# Side-chain substitutions in a minibinder against a bacterial PPC domain-containing protein

The target was a bacterial PPC domain-containing protein, possibly a single domain of it.

Target sequence: MYKKTKEGIIIGRIGYGEDLLTALLQVAKKENITLAKVEAIGALQRATIFYYHQDIKKYESVRFHEPMEIISLLGNISIKDGEPMVHAHVSLGNSKGELFGGHLASESIVFACEFMIFPLSGVSLERRLDDKTGLFLWDIK

Starting binder: DKVKINVTLPSAPRPGEYYIFAVFYEEDGELKQAAAHHSLDGNKATLVVEKELDPSRRFVVEVYTGN

Modelled complex:
Amino acid sequence: MYKKTKEGIIIGRIGYGEDLLTALLQVAKKENITLAKVEAIGALQRATIFYYHQDIKKYESVRFHEPMEIISLLGNISIKDGEPMVHAHVSLGNSKGELFGGHLASESIVFACEFMIFPLSGVSLERRLDDKTGLFLWDIK
Amino acid sequence: DKVKINVTLPSAPRPGEYYIFAVFYEEDGELKQAAAHHSLDGNKATLVVEKELDPSRRFVVEVYTGN
Repeated sequence: MYKKTKEGIIIGRIGYGEDLLTALLQVAKKENITLAKVEAIGALQRATIFYYHQDIKKYESVRFHEPMEIISLLGNISIKDGEPMVHAHVSLGNSKGELFGGHLASESIVFACEFMIFPLSGVSLERRLDDKTGLFLWDIK
Repeated sequence: DKVKINVTLPSAPRPGEYYIFAVFYEEDGELKQAAAHHSLDGNKATLVVEKELDPSRRFVVEVYTGN
């Protein structure tokens, strides 16, 4: 659930038990977001993050089967292959105050999460395959 | 028992990409999001819905790619 400010900023909460990544994707899709900054704080019941192995150009999942604080979620929303893509990294804290971080993946289940999305206009960005990294990155001209 | 949903995709993920599955169920005329665990073998995914729901209920699956 979310509201829009006069400036067009989206402010809301991700519901208890929802998937953080897919919920943000649903907001982006419903609001027809083509380019935005996203940030959030809160807590997860459990988390899944990715690590990109640069040598083999593949993602590995890292799972946390314990409650985690969302110290930060920083990311962007842009169009990839005609659909919105949420690209976010998270910093997570456990009950001992240890910090872990990585690329936000699905199966990160919300306990409480407050988010802001800042849509941007006047710029059009595409993602193109970058041969050096194996990733689809913004094509800045 | 938890509901399982099988999805066949046009292809396996490209290198450096991954699929994202958003699962919804219908309740009182509205679609509500459900958390699901997925496994992928080539272009075939199995989704296990974490919330225990009647399997005869209407489900919708949306698929996205990430990078």

All structures and binding effects described here were computed, and none was measured.

## 1. R14→H

Put simply, R14→H left predicted binding about as tight as before. The loop arginine had paired with target D81 and rested against F136, whereas histidine made no lasting contact. Relief from repulsion by nearby target K80 may have offset the loss. Arginine stayed.

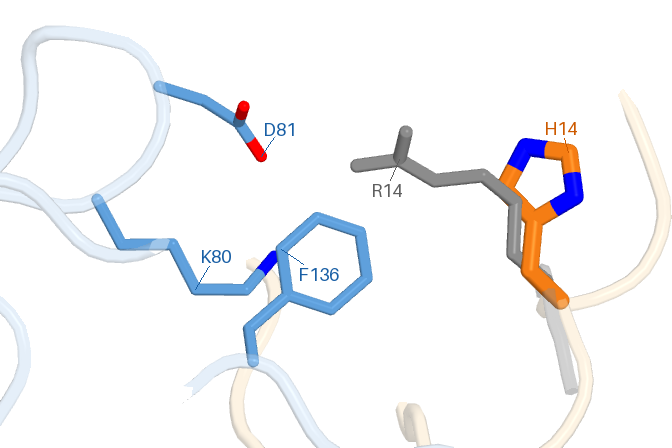
R14→H near target K80, D81 and F136, with the old side chain gray, the new one orange and target residues blue. In every panel, a dashed line is a polar contact in that particular model; some don't hold up in repeat predictions, and the text doesn't count them.

## 2. H37→D

In the model, H37→D made little difference to affinity and was not kept. The strand 4 histidine had hydrogen-bonded to target E107. Aspartate formed salt bridges with target R46 and R63 but placed its negative charge beside E107, plausibly cancelling the benefit.

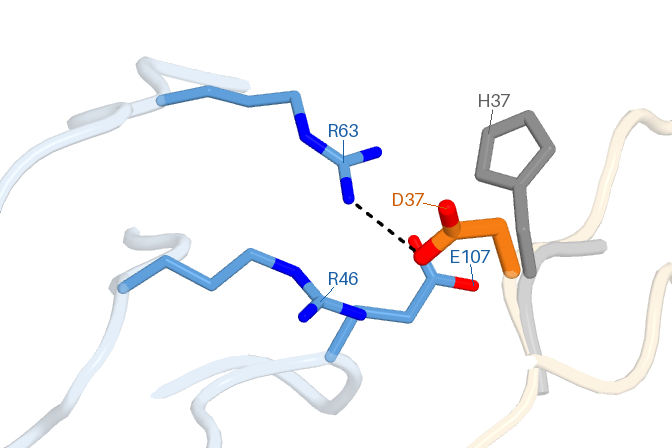
H37→D with target R46, R63 and E107.

## 3. A35→L

The predicted affinity of the A35→L variant came out even with the running best. The loop alanine had only grazed the target, while leucine packed against target D19 and I109. Binder H38, however, lost its backbone hydrogen bond to target E107. Alanine was retained.

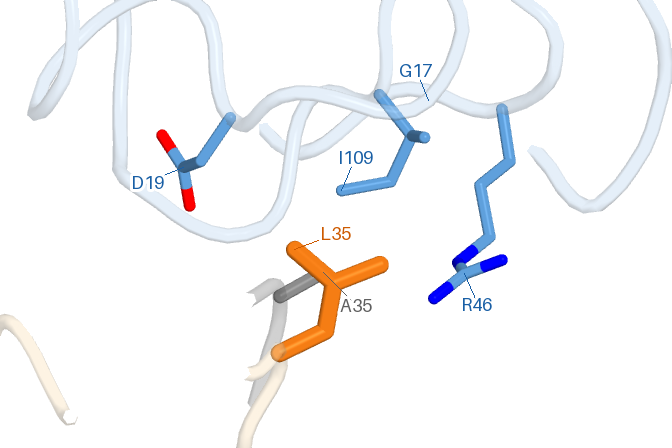
A35→L with target G17, D19, R46 and I109.

## 4. G66→R

Against the running best, G66→R lowered predicted affinity and was discarded. The strand 6 glycine had lain lightly against target M85. Arginine paired with target D55 in a different binding pose, suggesting that the original arrangement could not accommodate it.

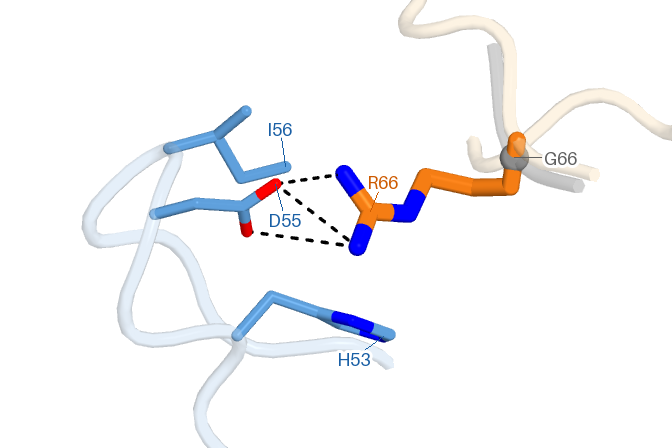
G66→R with target H53, D55 and I56, the old binder laid onto the new pose.

## 5. F21→L

F21→L was predicted to loosen binding and was dropped. The strand 2 phenylalanine had merely brushed target T22, and leucine made no stable contact. Binder H38 again lost its bond to target E107, but the contacts offered no clear explanation.

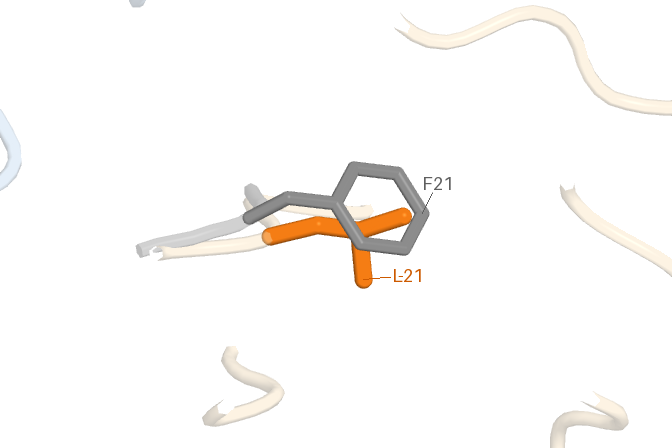
F21→L, with no target residue close enough to be drawn.

## 6. E50→Y

Computationally, E50→Y was an improvement and became the running best. The loop glutamate had paired with target R46 while lying near the like-charged E107. Tyrosine packed against target R46, E107 and I109 and hydrogen-bonded to E107. A neutral ring with a hydroxyl probably suited this mixed-charge patch better than an acid did.

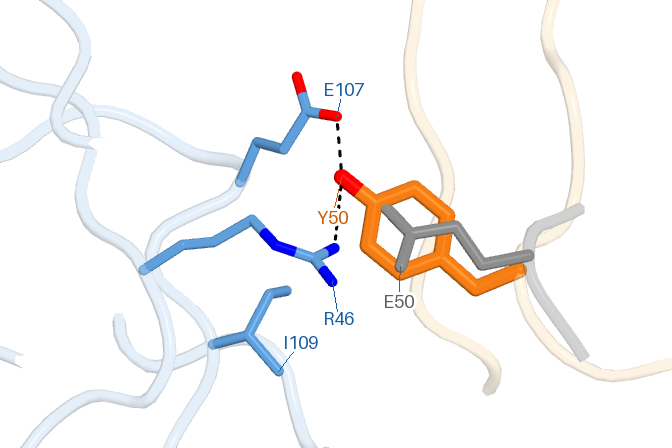
E50→Y with target R46, E107 and I109.

## 7. Y64→F

Set against the running best, Y64→F came out level in predicted affinity. Removing the hydroxyl from this strand 6 residue cost a hydrogen bond to target K29, but the ring still packed on target L25 and K29, exchanging E83 for P84. The hydroxyl thus appeared dispensable, although tyrosine stayed.

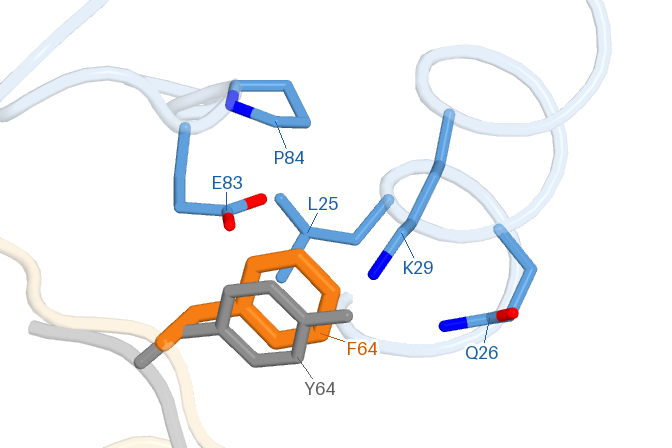
Y64→F with target L25, Q26, K29, E83 and P84.

## 8. E17→N

With the running best as the baseline, E17→N reduced computed affinity and was rejected. The loop glutamate had packed on target K80 and F136 and formed a salt bridge with K80. Asparagine kept the F136 contact but offered K80 only a hydrogen bond, and binder Y50 left target R46. Which change mattered was unclear.

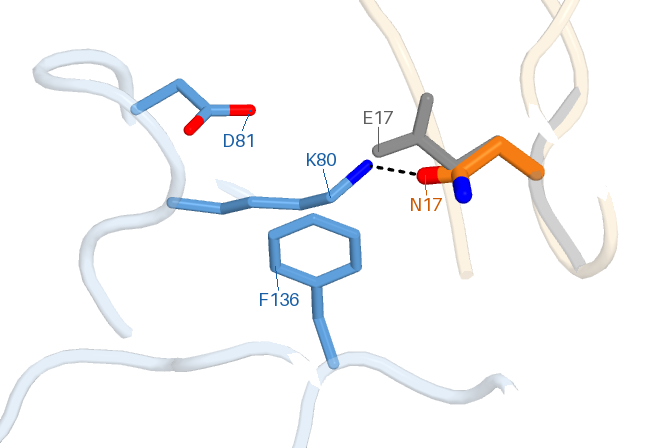
E17→N with target K80, D81 and F136.

## 9. N67→S

N67→S made the modelled binder hold the target more tightly and was carried forward. The terminal asparagine had packed against target K80, L135 and F136. Serine kept only the F136 packing, preserved the hydrogen bond to that residue's backbone, and bonded through its own backbone to target Y59 instead of H103. The smaller polar residue may have seated the chain end more comfortably.

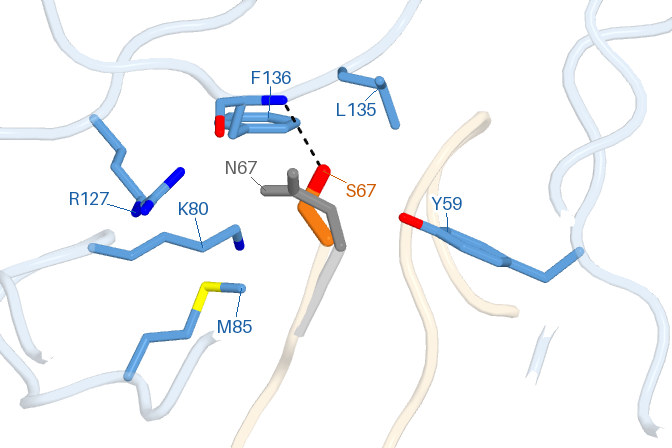
N67→S with target Y59, K80, M85, R127, L135 and F136.

## 10. Y18→L

In the calculations, Y18→L was a severe setback and was discarded. The strand 2 tyrosine had packed against target F50, Y59 and H103 and hydrogen-bonded to H103. Leucine reached F50 and Y59 but lost H103 entirely, suggesting that hydrophobicity alone could not satisfy this aromatic cluster.

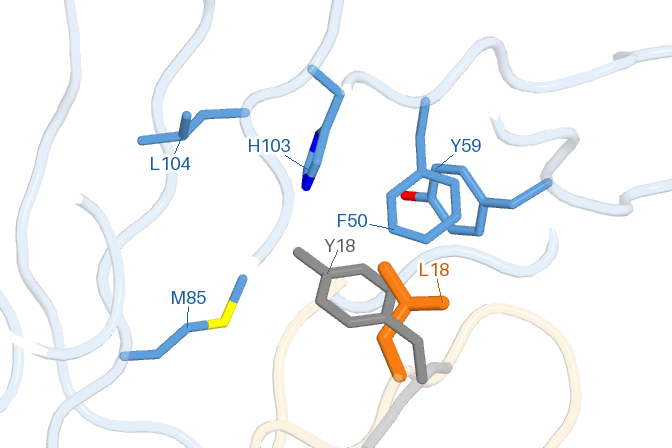
Y18→L with target F50, Y59, M85, H103 and L104.

## 11. S67→L

The S67→L variant fell behind the running best in predicted affinity. Leucine kept the backbone bond to target Y59 and packed on target M85, H87 and R127, but gave up serine's packing and hydrogen bond with F136. The new nonpolar contacts apparently did not compensate, and serine stayed.

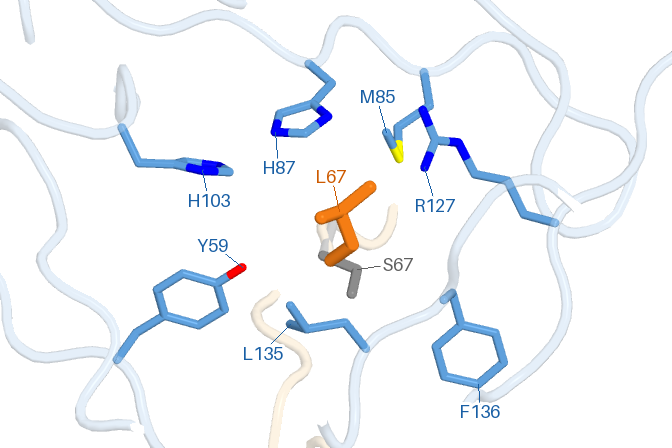
S67→L with target Y59, M85, H87, H103, R127, L135 and F136.

## 12. G66→N

Relative to the running best, G66→N weakened predicted binding and was dropped. Unlike glycine, which had hardly met the target, asparagine packed on target M85 and hydrogen-bonded to the V86 backbone. Together with the arginine result, this suggested that the position needed glycine's small size or backbone flexibility.

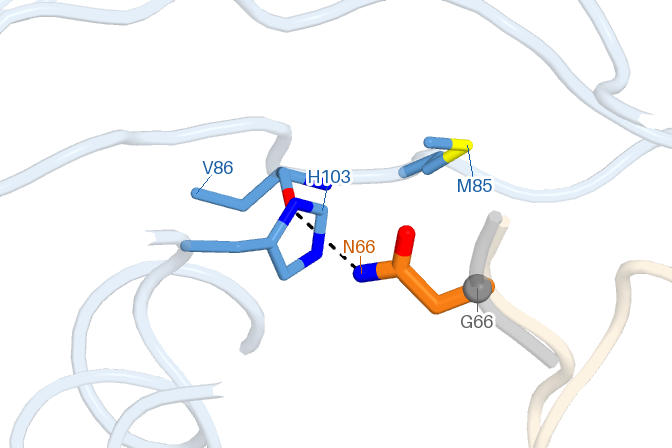
G66→N with target M85, V86 and H103.

## 13. Y18→W

Y18→W gave a binder expected to hold less tightly, so tyrosine remained. Tryptophan preserved the packing on target F50, Y59 and H103 but not the hydrogen bond to H103, and binder E17 stopped packing on target K80 and F136. The penalty was milder than with leucine, consistent with an aromatic ring supplying part of what the site required.

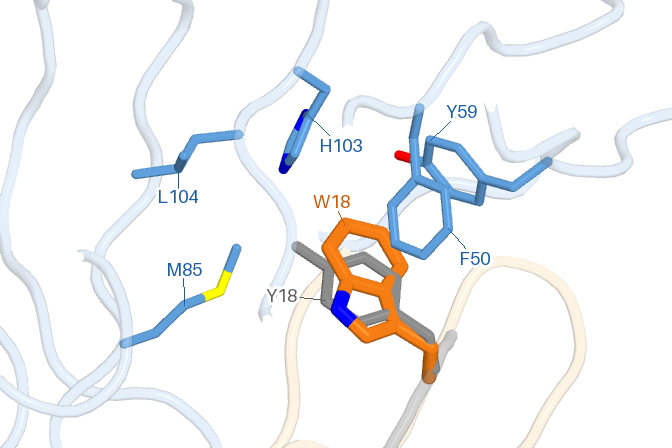
Y18→W with target F50, Y59, M85, H103 and L104.

## 14. S67→F

As modelled, S67→F was a change for the worse and was not kept. Phenylalanine packed broadly across target K80, M85, H87, R127 and F136 but, like leucine, lacked serine's hydrogen bond to the F136 backbone. That bond, or compactness itself, seemed more valuable than extra contact area.

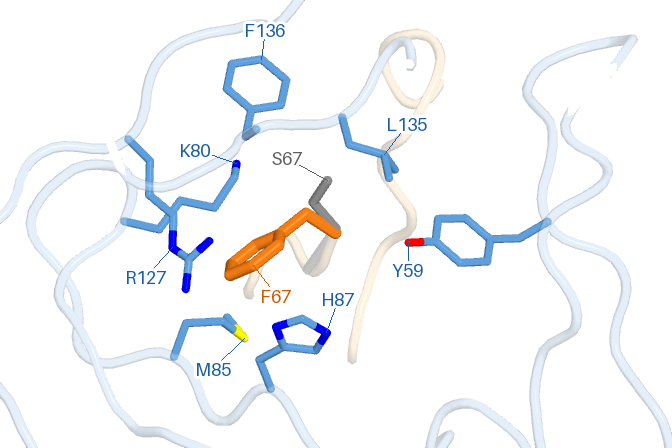
S67→F with target Y59, K80, M85, H87, R127, L135 and F136.

## 15. A35→N

The computed affinity of the A35→N variant trailed the running best, and alanine stayed. Asparagine replaced alanine's glancing contacts with a hydrogen bond to the backbone of target G17, while binder Y50 lost target I109 and binder E17 lost target F136. Since leucine had been tolerated, polarity was a likelier problem than size.

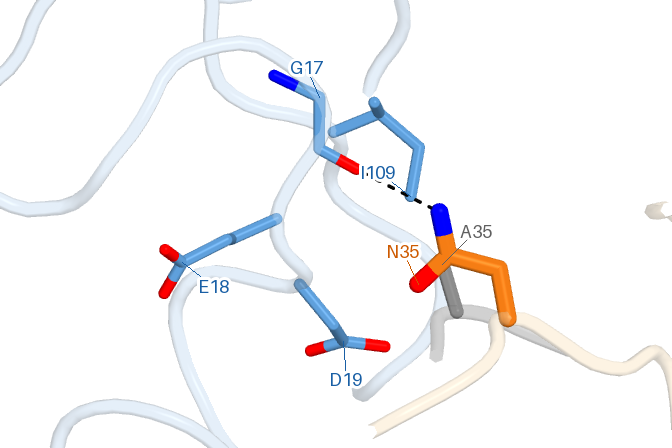
A35→N with target G17, E18, D19 and I109.

## 16. E17→V

E17→V kept predicted affinity near that of the running best and was not adopted. Valine packed on target F136 but lost the salt bridge to K80, and binder R14 lost its own to target D81. These ion pairs therefore seemed dispensable, so loss of charge alone could not explain the earlier asparagine result.

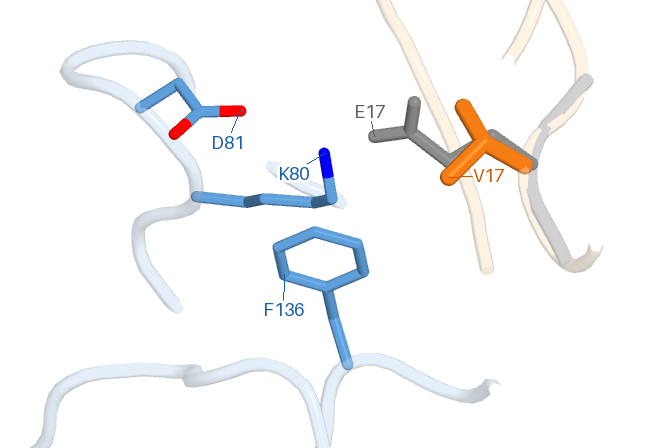
E17→V with target K80, D81 and F136.

## 17. Q33→N

Q33→N was predicted to tighten binding and entered the running best. The strand 3 glutamine had engaged only target T22. The shorter asparagine hydrogen-bonded to T22 and the backbone of target D19 and packed on target E18, while binder A35 settled against target D19 and I109. Shortening the amide probably allowed a closer fit.

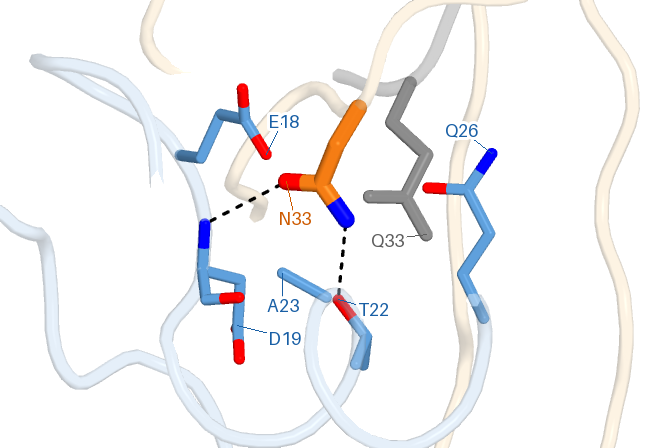
Q33→N with target E18, D19, T22, A23 and Q26.

## 18. Y18→K

In the prediction, Y18→K was a major loss and was rejected. No reliable binding pose emerged, so lysine's contacts could not be assigned. A flexible, charged chain was presumably a poor replacement for tyrosine's packing on target F50 and Y59 and its bond to H103.

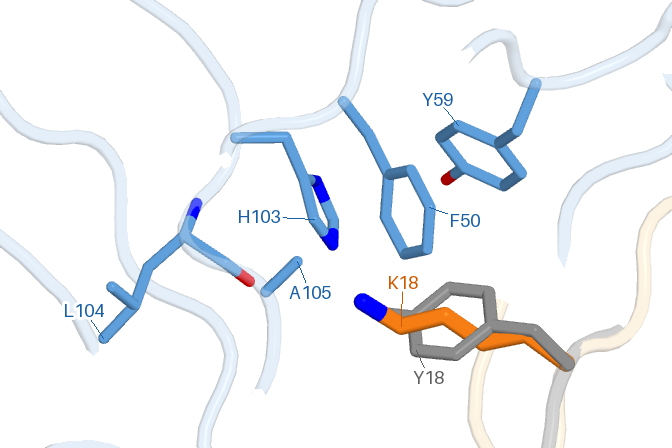
Y18→K with target F50, Y59, H103, L104 and A105, the variant laid onto the earlier design's pose.

## 19. P55→A

The P55→A variant roughly matched the running best in predicted affinity. Neither residue at this binder loop position made sustained contact with the target, and proline was retained.

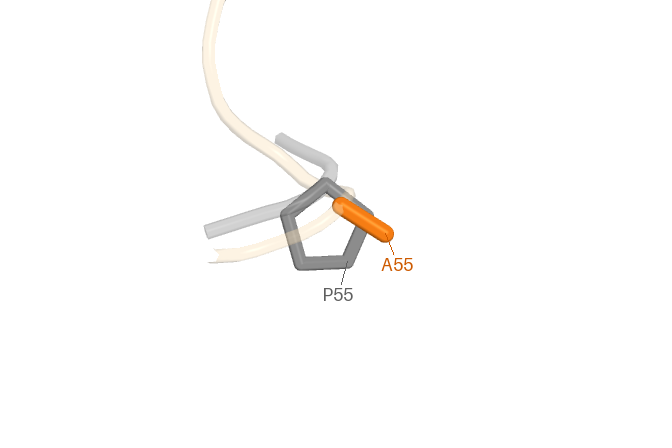
P55→A, with no target residue close enough to be drawn.

## What the predictions favored

The best design combined E50→Y, N67→S and Q33→N. It was predicted to bind far better than the starting binder, with a confidently modelled interface.

Final binder: DKVKINVTLPSAPRPGEYYIFAVFYEEDGELKNAAAHHSLDGNKATLVVYKELDPSRRFVVEVYTGS

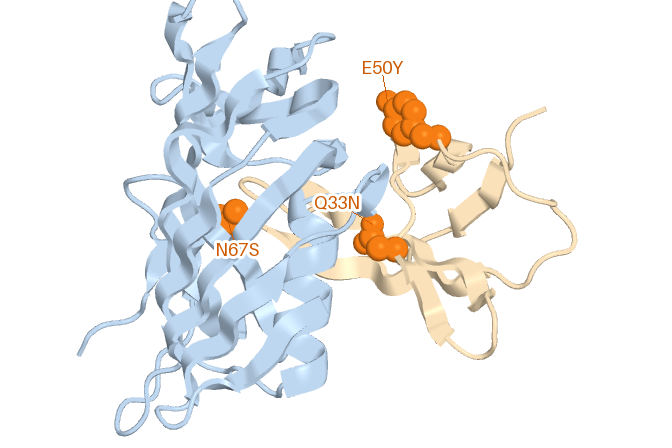
The final complex, with the target pale blue, the binder pale orange and side chains differing from the start as orange spheres.

The predictions favored tyrosine at binder position 18, the most sensitive site tested, where its ring met target F50 and Y59 and its hydroxyl could bond to H103. They also favored tyrosine at 50, across target R46, E107 and I109, and a short amide at 33, beside target D19 and T22. The binder's end did best with glycine at 66 and a small polar residue at 67 bonding to the target F136 backbone.

Binder position 64 accepted either tyrosine or phenylalanine against target L25, and position 35 accepted alanine or leucine. Binder I20, A22 and F24 packed along the target helix from L21 to Q26 but were not varied.

The predictions argued against replacing binder Y18, enlarging positions 66 or 67, placing asparagine at 17 or 35, and putting leucine at 21. Salt bridges were an unreliable guide, and additional contacts alone did not ensure tighter predicted binding.